# Side-chain replacements in a minibinder for a PNPLA domain-containing protein

The target was a PNPLA domain-containing protein from Nocardioidaceae.

Target sequence: MSATGDVHATTPPPAGPPTGHRNVFVLSGGASRGAVQVGMLEVLLDAGIVPHALVGTSVGALNAAYLAADPTHDRVRELRGKWLQLTTRDIFPGGTLTRVGHLVRQRPYLFSSAALTRLVEDWKPVDRLEDLPTPVRVVTTPLAGDGAVYHRHGDLARLLLASAAVPAVFAPVELPASCGHPGLHVDGGVADNVPVAGAADLAPTRVFVLDASVPARLPRGRTPIDVLVASLGVAIRVGPQADLGPSVPVHRMTTPDRGVRMTDFSATREHVADGRAAAHRALEEMHRVEQAQRAAQATPAPARRGVRLWDRRERVA

Starting binder sequence: MSEEEELMEETFEIFRSILIGDGIDPEEFEAYFEELIDKGVPYEDAIIEMARKYLRELARKYR

A model of the two together, with the target as the first chain:
Amino acid sequence: MSATGDVHATTPPPAGPPTGHRNVFVLSGGASRGAVQVGMLEVLLDAGIVPHALVGTSVGALNAAYLAADPTHDRVRELRGKWLQLTTRDIFPGGTLTRVGHLVRQRPYLFSSAALTRLVEDWKPVDRLEDLPTPVRVVTTPLAGDGAVYHRHGDLARLLLASAAVPAVFAPVELPASCGHPGLHVDGGVADNVPVAGAADLAPTRVFVLDASVPARLPRGRTPIDVLVASLGVAIRVGPQADLGPSVPVHRMTTPDRGVRMTDFSATREHVADGRAAAHRALEEMHRVEQAQRAAQATPAPARRGVRLWDRRERVA
Amino acid sequence: MSEEEELMEETFEIFRSILIGDGIDPEEFEAYFEELIDKGVPYEDAIIEMARKYLRELARKYR
Repeated sequence: MSATGDVHATTPPPAGPPTGHRNVFVLSGGASRGAVQVGMLEVLLDAGIVPHALVGTSVGALNAAYLAADPTHDRVRELRGKWLQLTTRDIFPGGTLTRVGHLVRQRPYLFSSAALTRLVEDWKPVDRLEDLPTPVRVVTTPLAGDGAVYHRHGDLARLLLASAAVPAVFAPVELPASCGHPGLHVDGGVADNVPVAGAADLAPTRVFVLDASVPARLPRGRTPIDVLVASLGVAIRVGPQADLGPSVPVHRMTTPDRGVRMTDFSATREHVADGRAAAHRALEEMHRVEQAQRAAQATPAPARRGVRLWDRRERVA
Repeated sequence: MSEEEELMEETFEIFRSILIGDGIDPEEFEAYFEELIDKGVPYEDAIIEMARKYLRELARKYR
């Protein structure tokens, strides 16, 4: 039928679980705090909640794409292992002298993208975004446009690199006309750091937001470069959240601020633990709300004209 | 000069270099920073506001 690929019917989205749910996972940006998403994923998958589609910004796009190849316990365990081995040099290479060299040459960014590119190439499971078995939207911000782009197709490594290309930190990434928004793109967090809006056309019955966002304050223990990187991170990670309306429950998982620099990967174990705790709290809340709704639906309707069932004197019918 | 003021001045020097690299006038940013400080905005919040202004100017430049 489609050996040539010329007449390939669009694949419908995967069916929801037997209960009729279609889960969309939304993974925010957060730099080194992206490790909280590993812990959140561990708890969600342990509870039998699998993603039928994912939307990711920046580090969230990297985690989403990695998981989307096989959204299982084993895959999350592999992702955890990769996070535990990450060091600052794997993403933000060079010492102070190298960064000063960039600034002397008046380059509009602090770090070479070479290490990030290698990381993305190592972690990507496929070459093309549309080839992921679980649908993923990768979020970028076109410099020449108004708002976020939620990519469905394209070169996966380049899209992931663009999604993580924080202005002034890394160089912008050129994307081709085939993405519909040609030209330079930067980190998706500039336009939509917690990309709930990207779930709107994925037909979710419920949404899980794995929020790695940083608080709106600078961390302790700062050099001039640390302050600049942190301020850019704050400026793009605290933006407004989209609303899918009341008919699609949104379960948001957030974690406390440990005051760790965005470029500091030394707290990964602690961040994973924070993510697990946040997901446990969110699931407890979700189950409590569901139990309350079932109890309310089982309550008999009030008597005709009587919204006060305790009034025993008379009922006017 | 306090350690915090010295840190903020060094941070702004780095920021100026990035602005020049992007073809953005750093004097406009210096005037804005001074205005915020004169209004009593804490240094940390003023730097965050400068980052927000930078992101807006990047968007404007490429439109």

All structures and changes in binding described here were computed from predicted interfaces, and none was measured.

## The inward faces of helices 1 and 3

Candidate 1, with the binder replacements Met8Glu and Thr11Ala, underperformed the starting design by a wide margin in silico. Met8 had rested on target Val227, and Thr11 on target Pro224, Val227 and Leu228. No reliable pose was predicted, perhaps because this nonpolar patch gained a charged neighbor and lost some cover. The starting design remained the current lead.

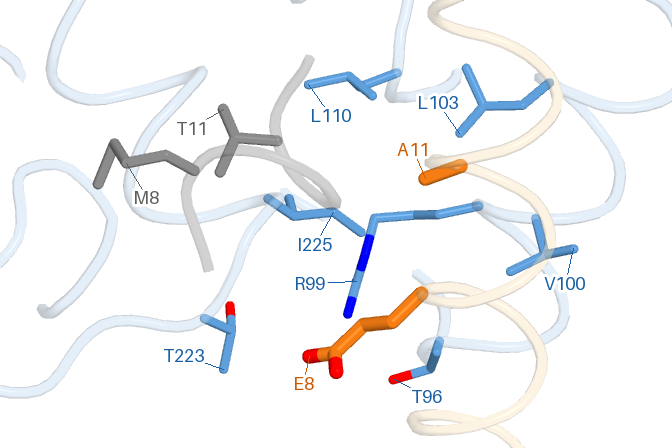
Thr11Ala and Met8Glu, laid onto the earlier design's pose near target Thr223 and Ile225, with old side chains gray, new ones orange and target residues blue. Dashes in these pictures mark polar contacts in a single prediction; the description keeps to bonds found in a majority of the models.

In candidate 2, Ala51Arg and Leu55Phe were computed to be strongly unfavorable. Ala51 had sat against target Ser231 and Leu232, and Leu55 against target Pro167, Ala235 and Ile236. The model could not place the binder with confidence, which suggested too little room for one or both larger side chains.

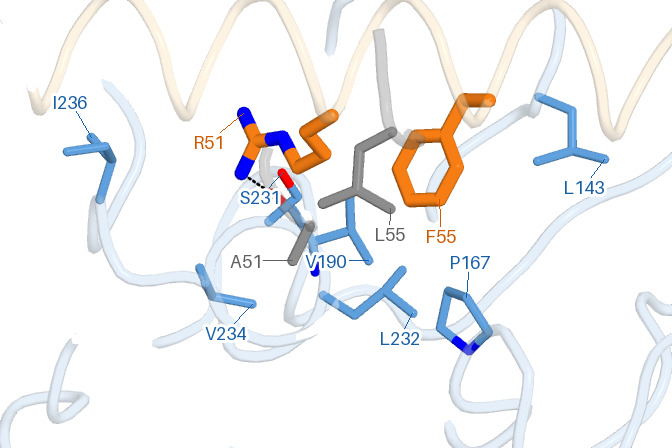
Leu55Phe and Ala51Arg beside target Pro167, Ser231, Leu232 and Ile236.

Candidate 3 paired Leu7Thr with Ala51Gln and also fell far behind the current lead in silico. Threonine offered less nonpolar surface to target Thr223, Pro224 and Val227, while glutamine again put a long polar group in alanine's place. Either could explain the lack of a dependable pose.

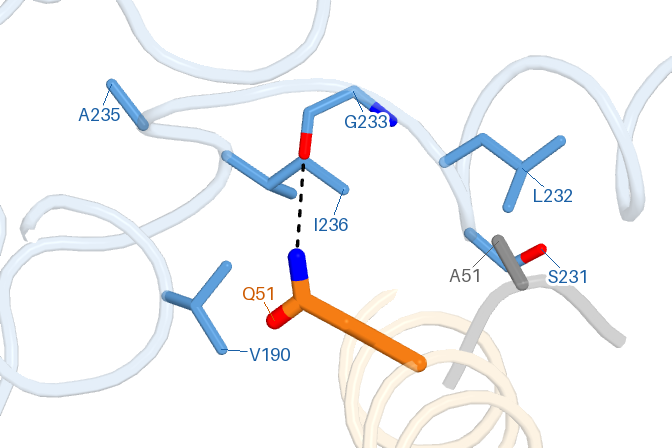
Ala51Gln near target Ser231, Leu232 and Ala235.

## The aromatic positions and the rim

Ile20Thr and Tyr62Trp, in candidate 4, were computed to be unfavorable. Thr20 did not keep isoleucine's contact with target Gln106, and Trp62 touched target Leu143 but not Leu184, whereas tyrosine had reached both. The larger ring thus added no coverage, and binder Glu44 also lost its salt bridge to target Arg222.

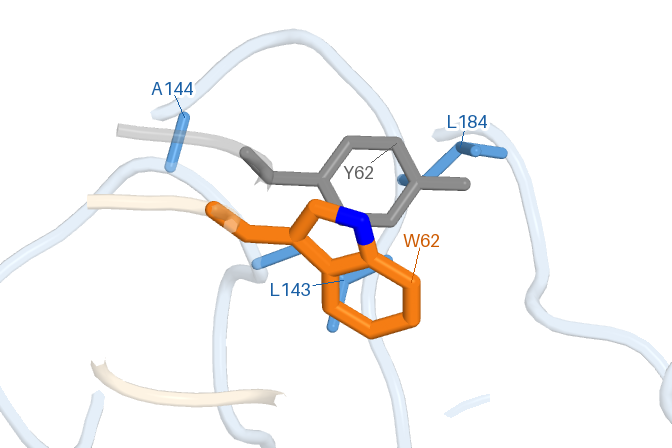
Tyr62Trp with target Leu143, Ala144 and Leu184.

Candidate 5 carried Leu7Arg and Tyr54Phe and underperformed severely in silico. Arginine brought a charge to the largely nonpolar site at target Pro224 and Val227, and phenylalanine removed a hydroxyl from the ring lying on target Pro167, Ala168 and Leu232. Without a trustworthy pose, their effects could not be separated.

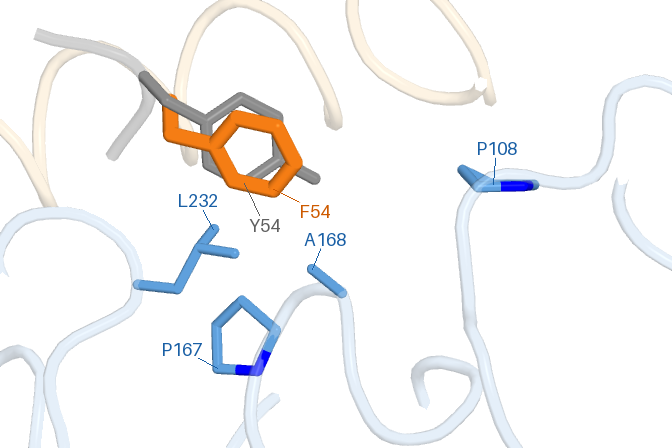
Tyr54Phe near target Pro167, Ala168 and Leu232.

For candidate 6, Phe15Ala with Ile18Thr, the computed change was highly unfavorable. Phe15 had covered target Leu228, and Ile18 had met target Pro108, Leu110 and Ala168. Both replacements removed hydrophobic bulk, a likely reason that no convincing complex emerged.

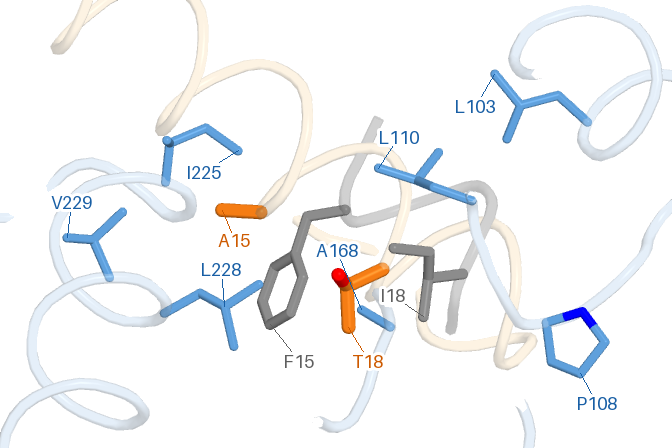
Ile18Thr and Phe15Ala facing target Pro108, Leu110, Ala168 and Leu228.

Candidate 7, with Gly21Asn and Leu55Ile, underperformed in silico. Asn21 settled on target Pro108, which glycine had only grazed, but binder Ile18 lost that same contact. Ile55 kept target Ala235 and Ile236 and exchanged Pro167 for Val190, suggesting that branching nearer the backbone redirected the side chain.

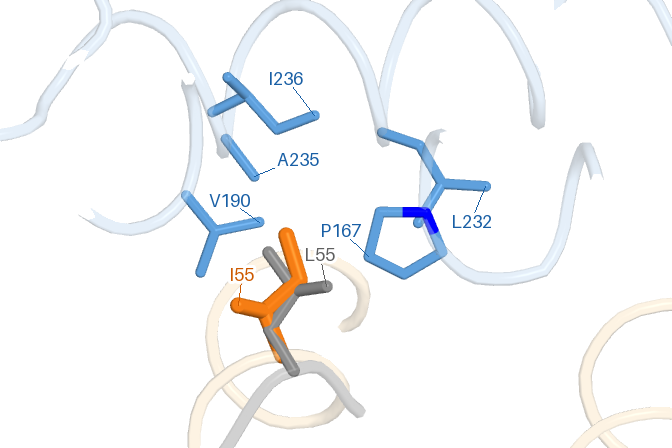
Leu55Ile among target Pro167, Val190, Ala235 and Ile236.

## The flank around target Leu218 and Pro224

In candidate 8, Ile14Tyr and Glu44Thr were computed to be unfavorable. Tyr14 retained target Leu103, Pro224 and Ile225 but no longer reached Leu228. Thr44 stayed on target Leu218 without glutamate's salt bridge to Arg222. Binder Tyr54 also left target Leu232, so thinner hydrophobic packing may have contributed.

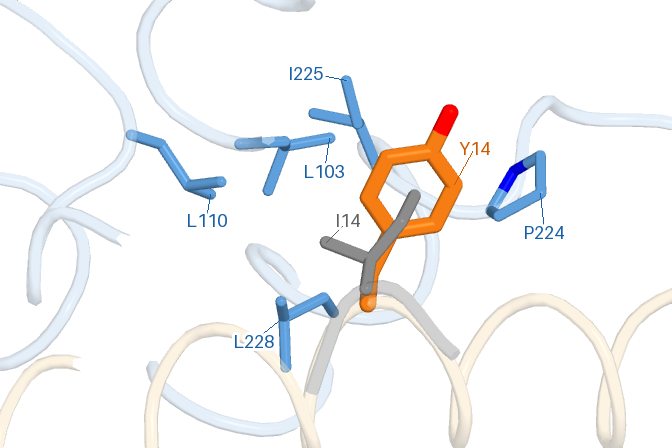
Ile14Tyr beside target Leu103, Pro224, Ile225 and Leu228.

Leu7Met and Ile47Leu left candidate 9 underperforming the current lead in silico. Met7 added target Arg222 to leucine's contacts, and position 47 remained only marginally in touch with target Val227 and Ser231. However, binder Met8 and Thr11 both lost target Val227, and binder Ile18 lost target Pro108. These losses apparently outweighed methionine's longer reach.

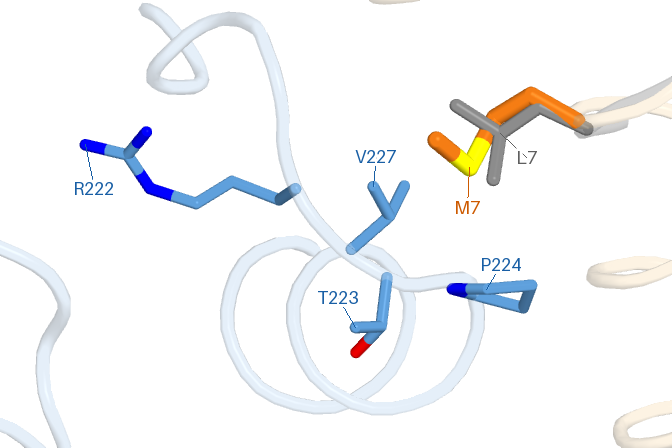
Leu7Met with target Arg222, Thr223, Pro224 and Val227.

Candidate 10 combined Leu7Val with Ile48Lys and was computed to be very unfavorable. Valine shortened the side chain facing target Pro224 and Val227, and lysine put a charge where isoleucine had met target Leu218, Ser231 and Val234. The pose was uncertain, plausibly because both changes disturbed nonpolar packing. The starting design was still the current lead.

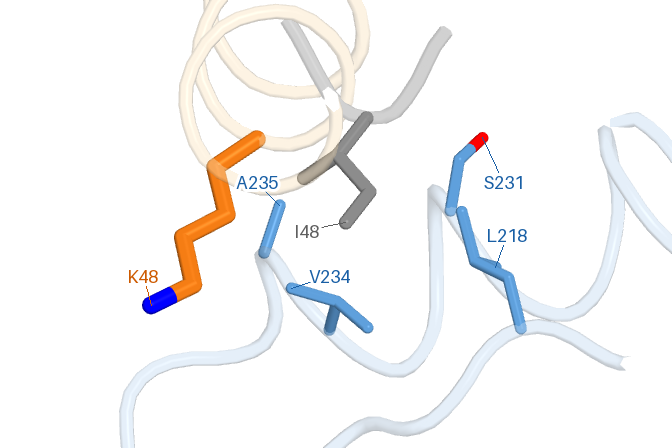
Ile48Lys near target Leu218, Ser231 and Val234.

## Around target Leu228, Ser231 and Leu232

Candidate 11, with Phe15Tyr and Ala59Met, outperformed the current lead by a wide margin in silico. Phe15 had contacted only target Leu228. Tyr15 kept that contact, added target Leu232, and formed hydrogen bonds to Ser231 and the Leu228 backbone. Met59 lay against target Leu143, which alanine had hardly reached. Binder Tyr54 also gained a hydrogen bond to the target Ala168 backbone, and binder Met8 reached target Leu218. The gain came despite lost contacts, including the salt bridge from binder Glu44 to target Arg222, and could not be assigned to either replacement alone. Both were carried forward in the new current lead.

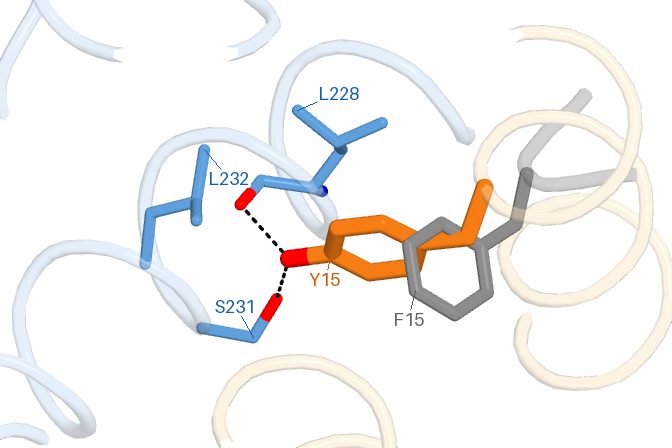
Phe15Tyr beside target Leu228, Ser231 and Leu232.

Ile48Phe and Ala51Glu, in candidate 12, were computed to be strongly unfavorable. Ile48 had fitted against target Leu218 and Val234, and Ala51 against target Ser231 and Leu232. As with every other enlargement of position 51, no credible pose resulted. This was consistent with crowding, although each enlargement had come with a second replacement.

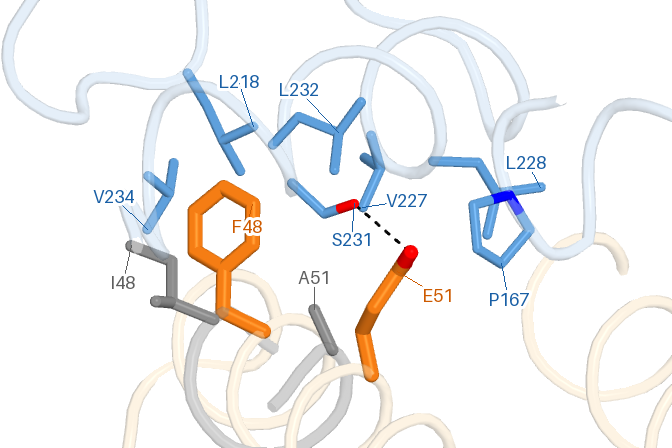
Ile48Phe and Ala51Glu near target Leu218, Ser231, Leu232 and Val234.

Candidate 13 carried Tyr54Phe and Leu55Ile and greatly underperformed in silico. Phe54 stayed on target Pro167 and Ala168 but lost Leu232 and the backbone hydrogen bond. Ile55 gave up target Pro167 and Leu232 and only brushed Val190, Ala235 and Ile236. Binder Thr11 and Tyr15 lost backbone hydrogen bonds to the target as well, suggesting that the disturbance had spread to helix 1.

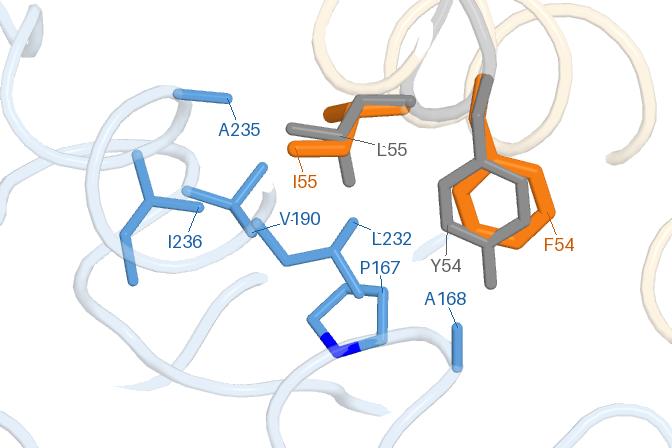
Tyr54Phe and Leu55Ile with target Pro167, Ala168, Leu232 and Ile236.

With Tyr15Lys and Tyr62Phe, candidate 14 was computed to be far less favorable than the current lead, and the model found no secure placement for it. A flexible, charged lysine was probably a poor substitute for the ring on target Leu228 and Leu232. The effect of removing the hydroxyl at position 62, beside target Leu143 and Leu184, remained unresolved.

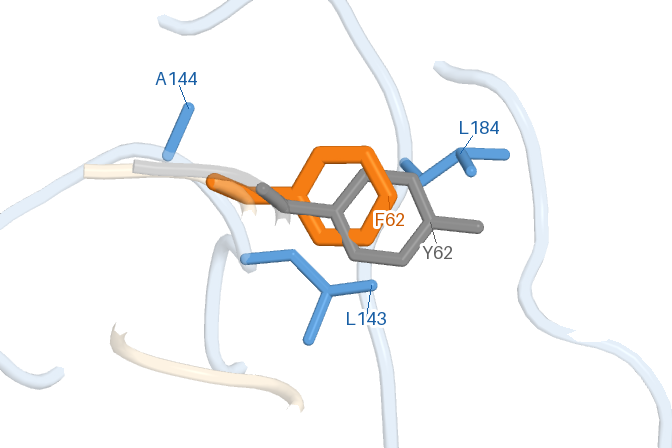
Tyr62Phe near target Leu143, Ala144 and Leu184.

Candidate 15, bearing Tyr15Phe and Asp22Tyr, underperformed heavily in silico. Tyr22 contacted target Pro108 just as aspartate had. Phe15 kept target Leu228 but lost Leu232 and both hydrogen bonds, and new contacts elsewhere did not compensate. Because Met59 was still present, the result pointed to the Tyr15 hydroxyl as important, though Asp22Tyr could also have contributed.

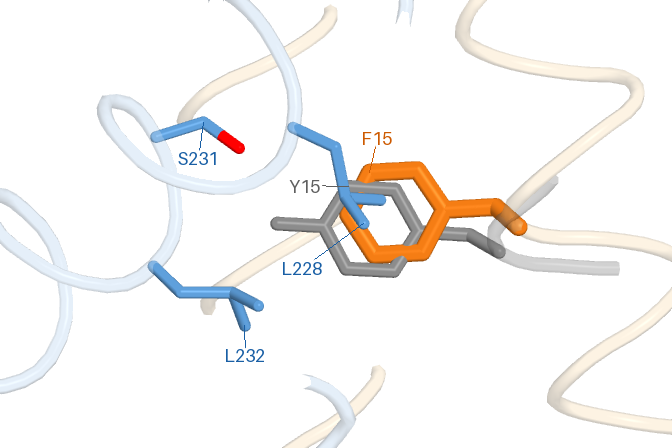
Tyr15Phe beside target Leu228, Ser231 and Leu232.

## The target loops at Pro108 and Ala168

In candidate 16, Glu10Tyr with Tyr54Phe was computed to be highly unfavorable. Tyr10 touched only target Pro224, as glutamate had. Phe54 preserved tyrosine's packing but could not hydrogen-bond to the target Ala168 backbone. Binder Leu7 also lost target Thr223, and binder Met8 lost target Leu218 and Val227; the local contacts did not explain these distant changes.

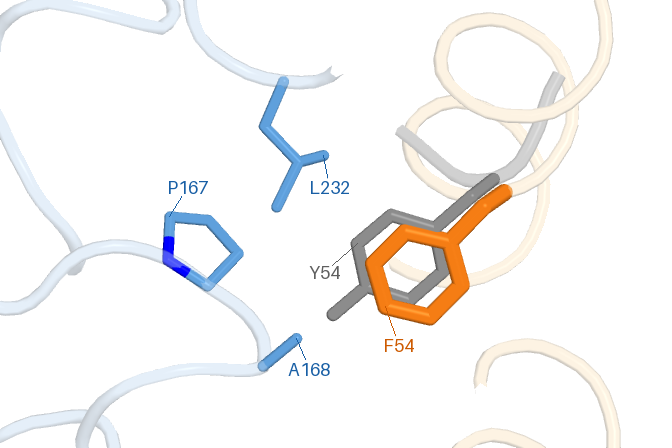
Tyr54Phe with target Pro167, Ala168 and Leu232.

Candidate 17 introduced Ile18Phe and Gly21Ala and outperformed the current lead in silico. Phe18 kept isoleucine's contacts with target Pro108, Leu110 and Ala168 and added Leu103, Tyr109 and Leu228, apparently filling a broad hydrophobic hollow. Ala21 set a methyl group on target Pro108, which glycine had scarcely met, and may also have steadied the helix. Binder Met59 gained target Thr141, while binder Tyr54 lost target Leu232. Both replacements were retained, their separate contributions unknown.

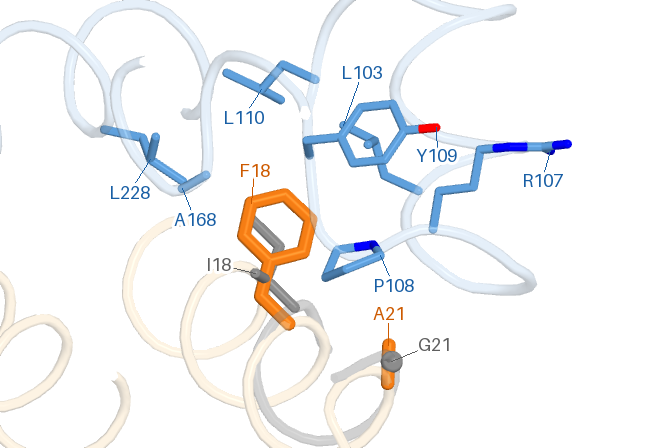
Ile18Phe and Gly21Ala among target Leu103, Pro108, Tyr109, Leu110, Ala168 and Leu228.

## The resulting interface

Candidate 17 was the best design overall. It carried Phe15Tyr, Ile18Phe, Gly21Ala and Ala59Met, had a confidently predicted interface, and far outperformed the starting design in silico.

Final binder sequence: MSEEEELMEETFEIYRSFLIADGIDPEEFEAYFEELIDKGVPYEDAIIEMARKYLRELMRKYR

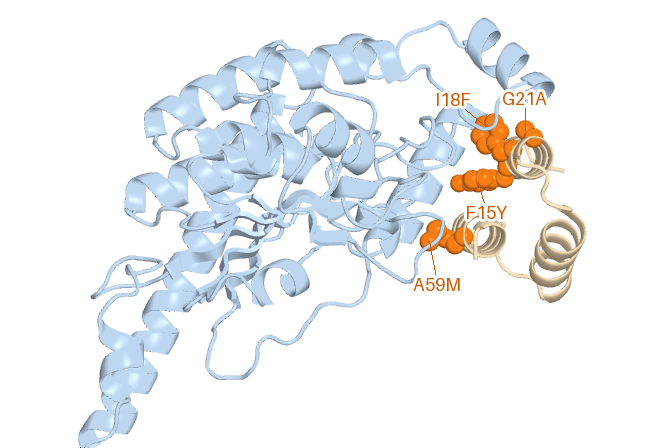
The whole final complex, with the target pale blue, the binder pale orange and side chains that differ from the start as orange spheres.

## What the target wants from a binder

The predictions favored a mostly hydrophobic face with a few well-placed hydrogen bonds, although paired replacements make each single-position preference an inference. On binder helix 1, they favored tyrosine at 15, packing on target Leu228 and Leu232 and hydrogen-bonding to Ser231 and the Leu228 backbone. They also favored a large nonpolar ring at 18 and a small alanine at 21, both beside target Pro108. Binder Leu7, Met8, Thr11 and Ile14 covered the target stretch from Pro224 to Leu228.

On binder helix 3, the predictions favored isoleucine at 48, alanine at 51, tyrosine at 54 and leucine at 55, spanning target Leu218, Val234, Leu232 and Pro167. Met59 and Tyr62 extended the binder's face to target Leu143 and Leu184. The best design lacked both the salt bridge to target Arg222 and the hydrogen bond from binder Tyr54, so neither appeared essential.

The changes to avoid, on this computed evidence, were charges at binder positions 7, 8, 15 and 48, long side chains at 51, smaller ones at 15 or 18, phenylalanine at 54, and isoleucine or phenylalanine at 55. Added bulk was favored where it reached new target surface while the central packing stayed largely intact.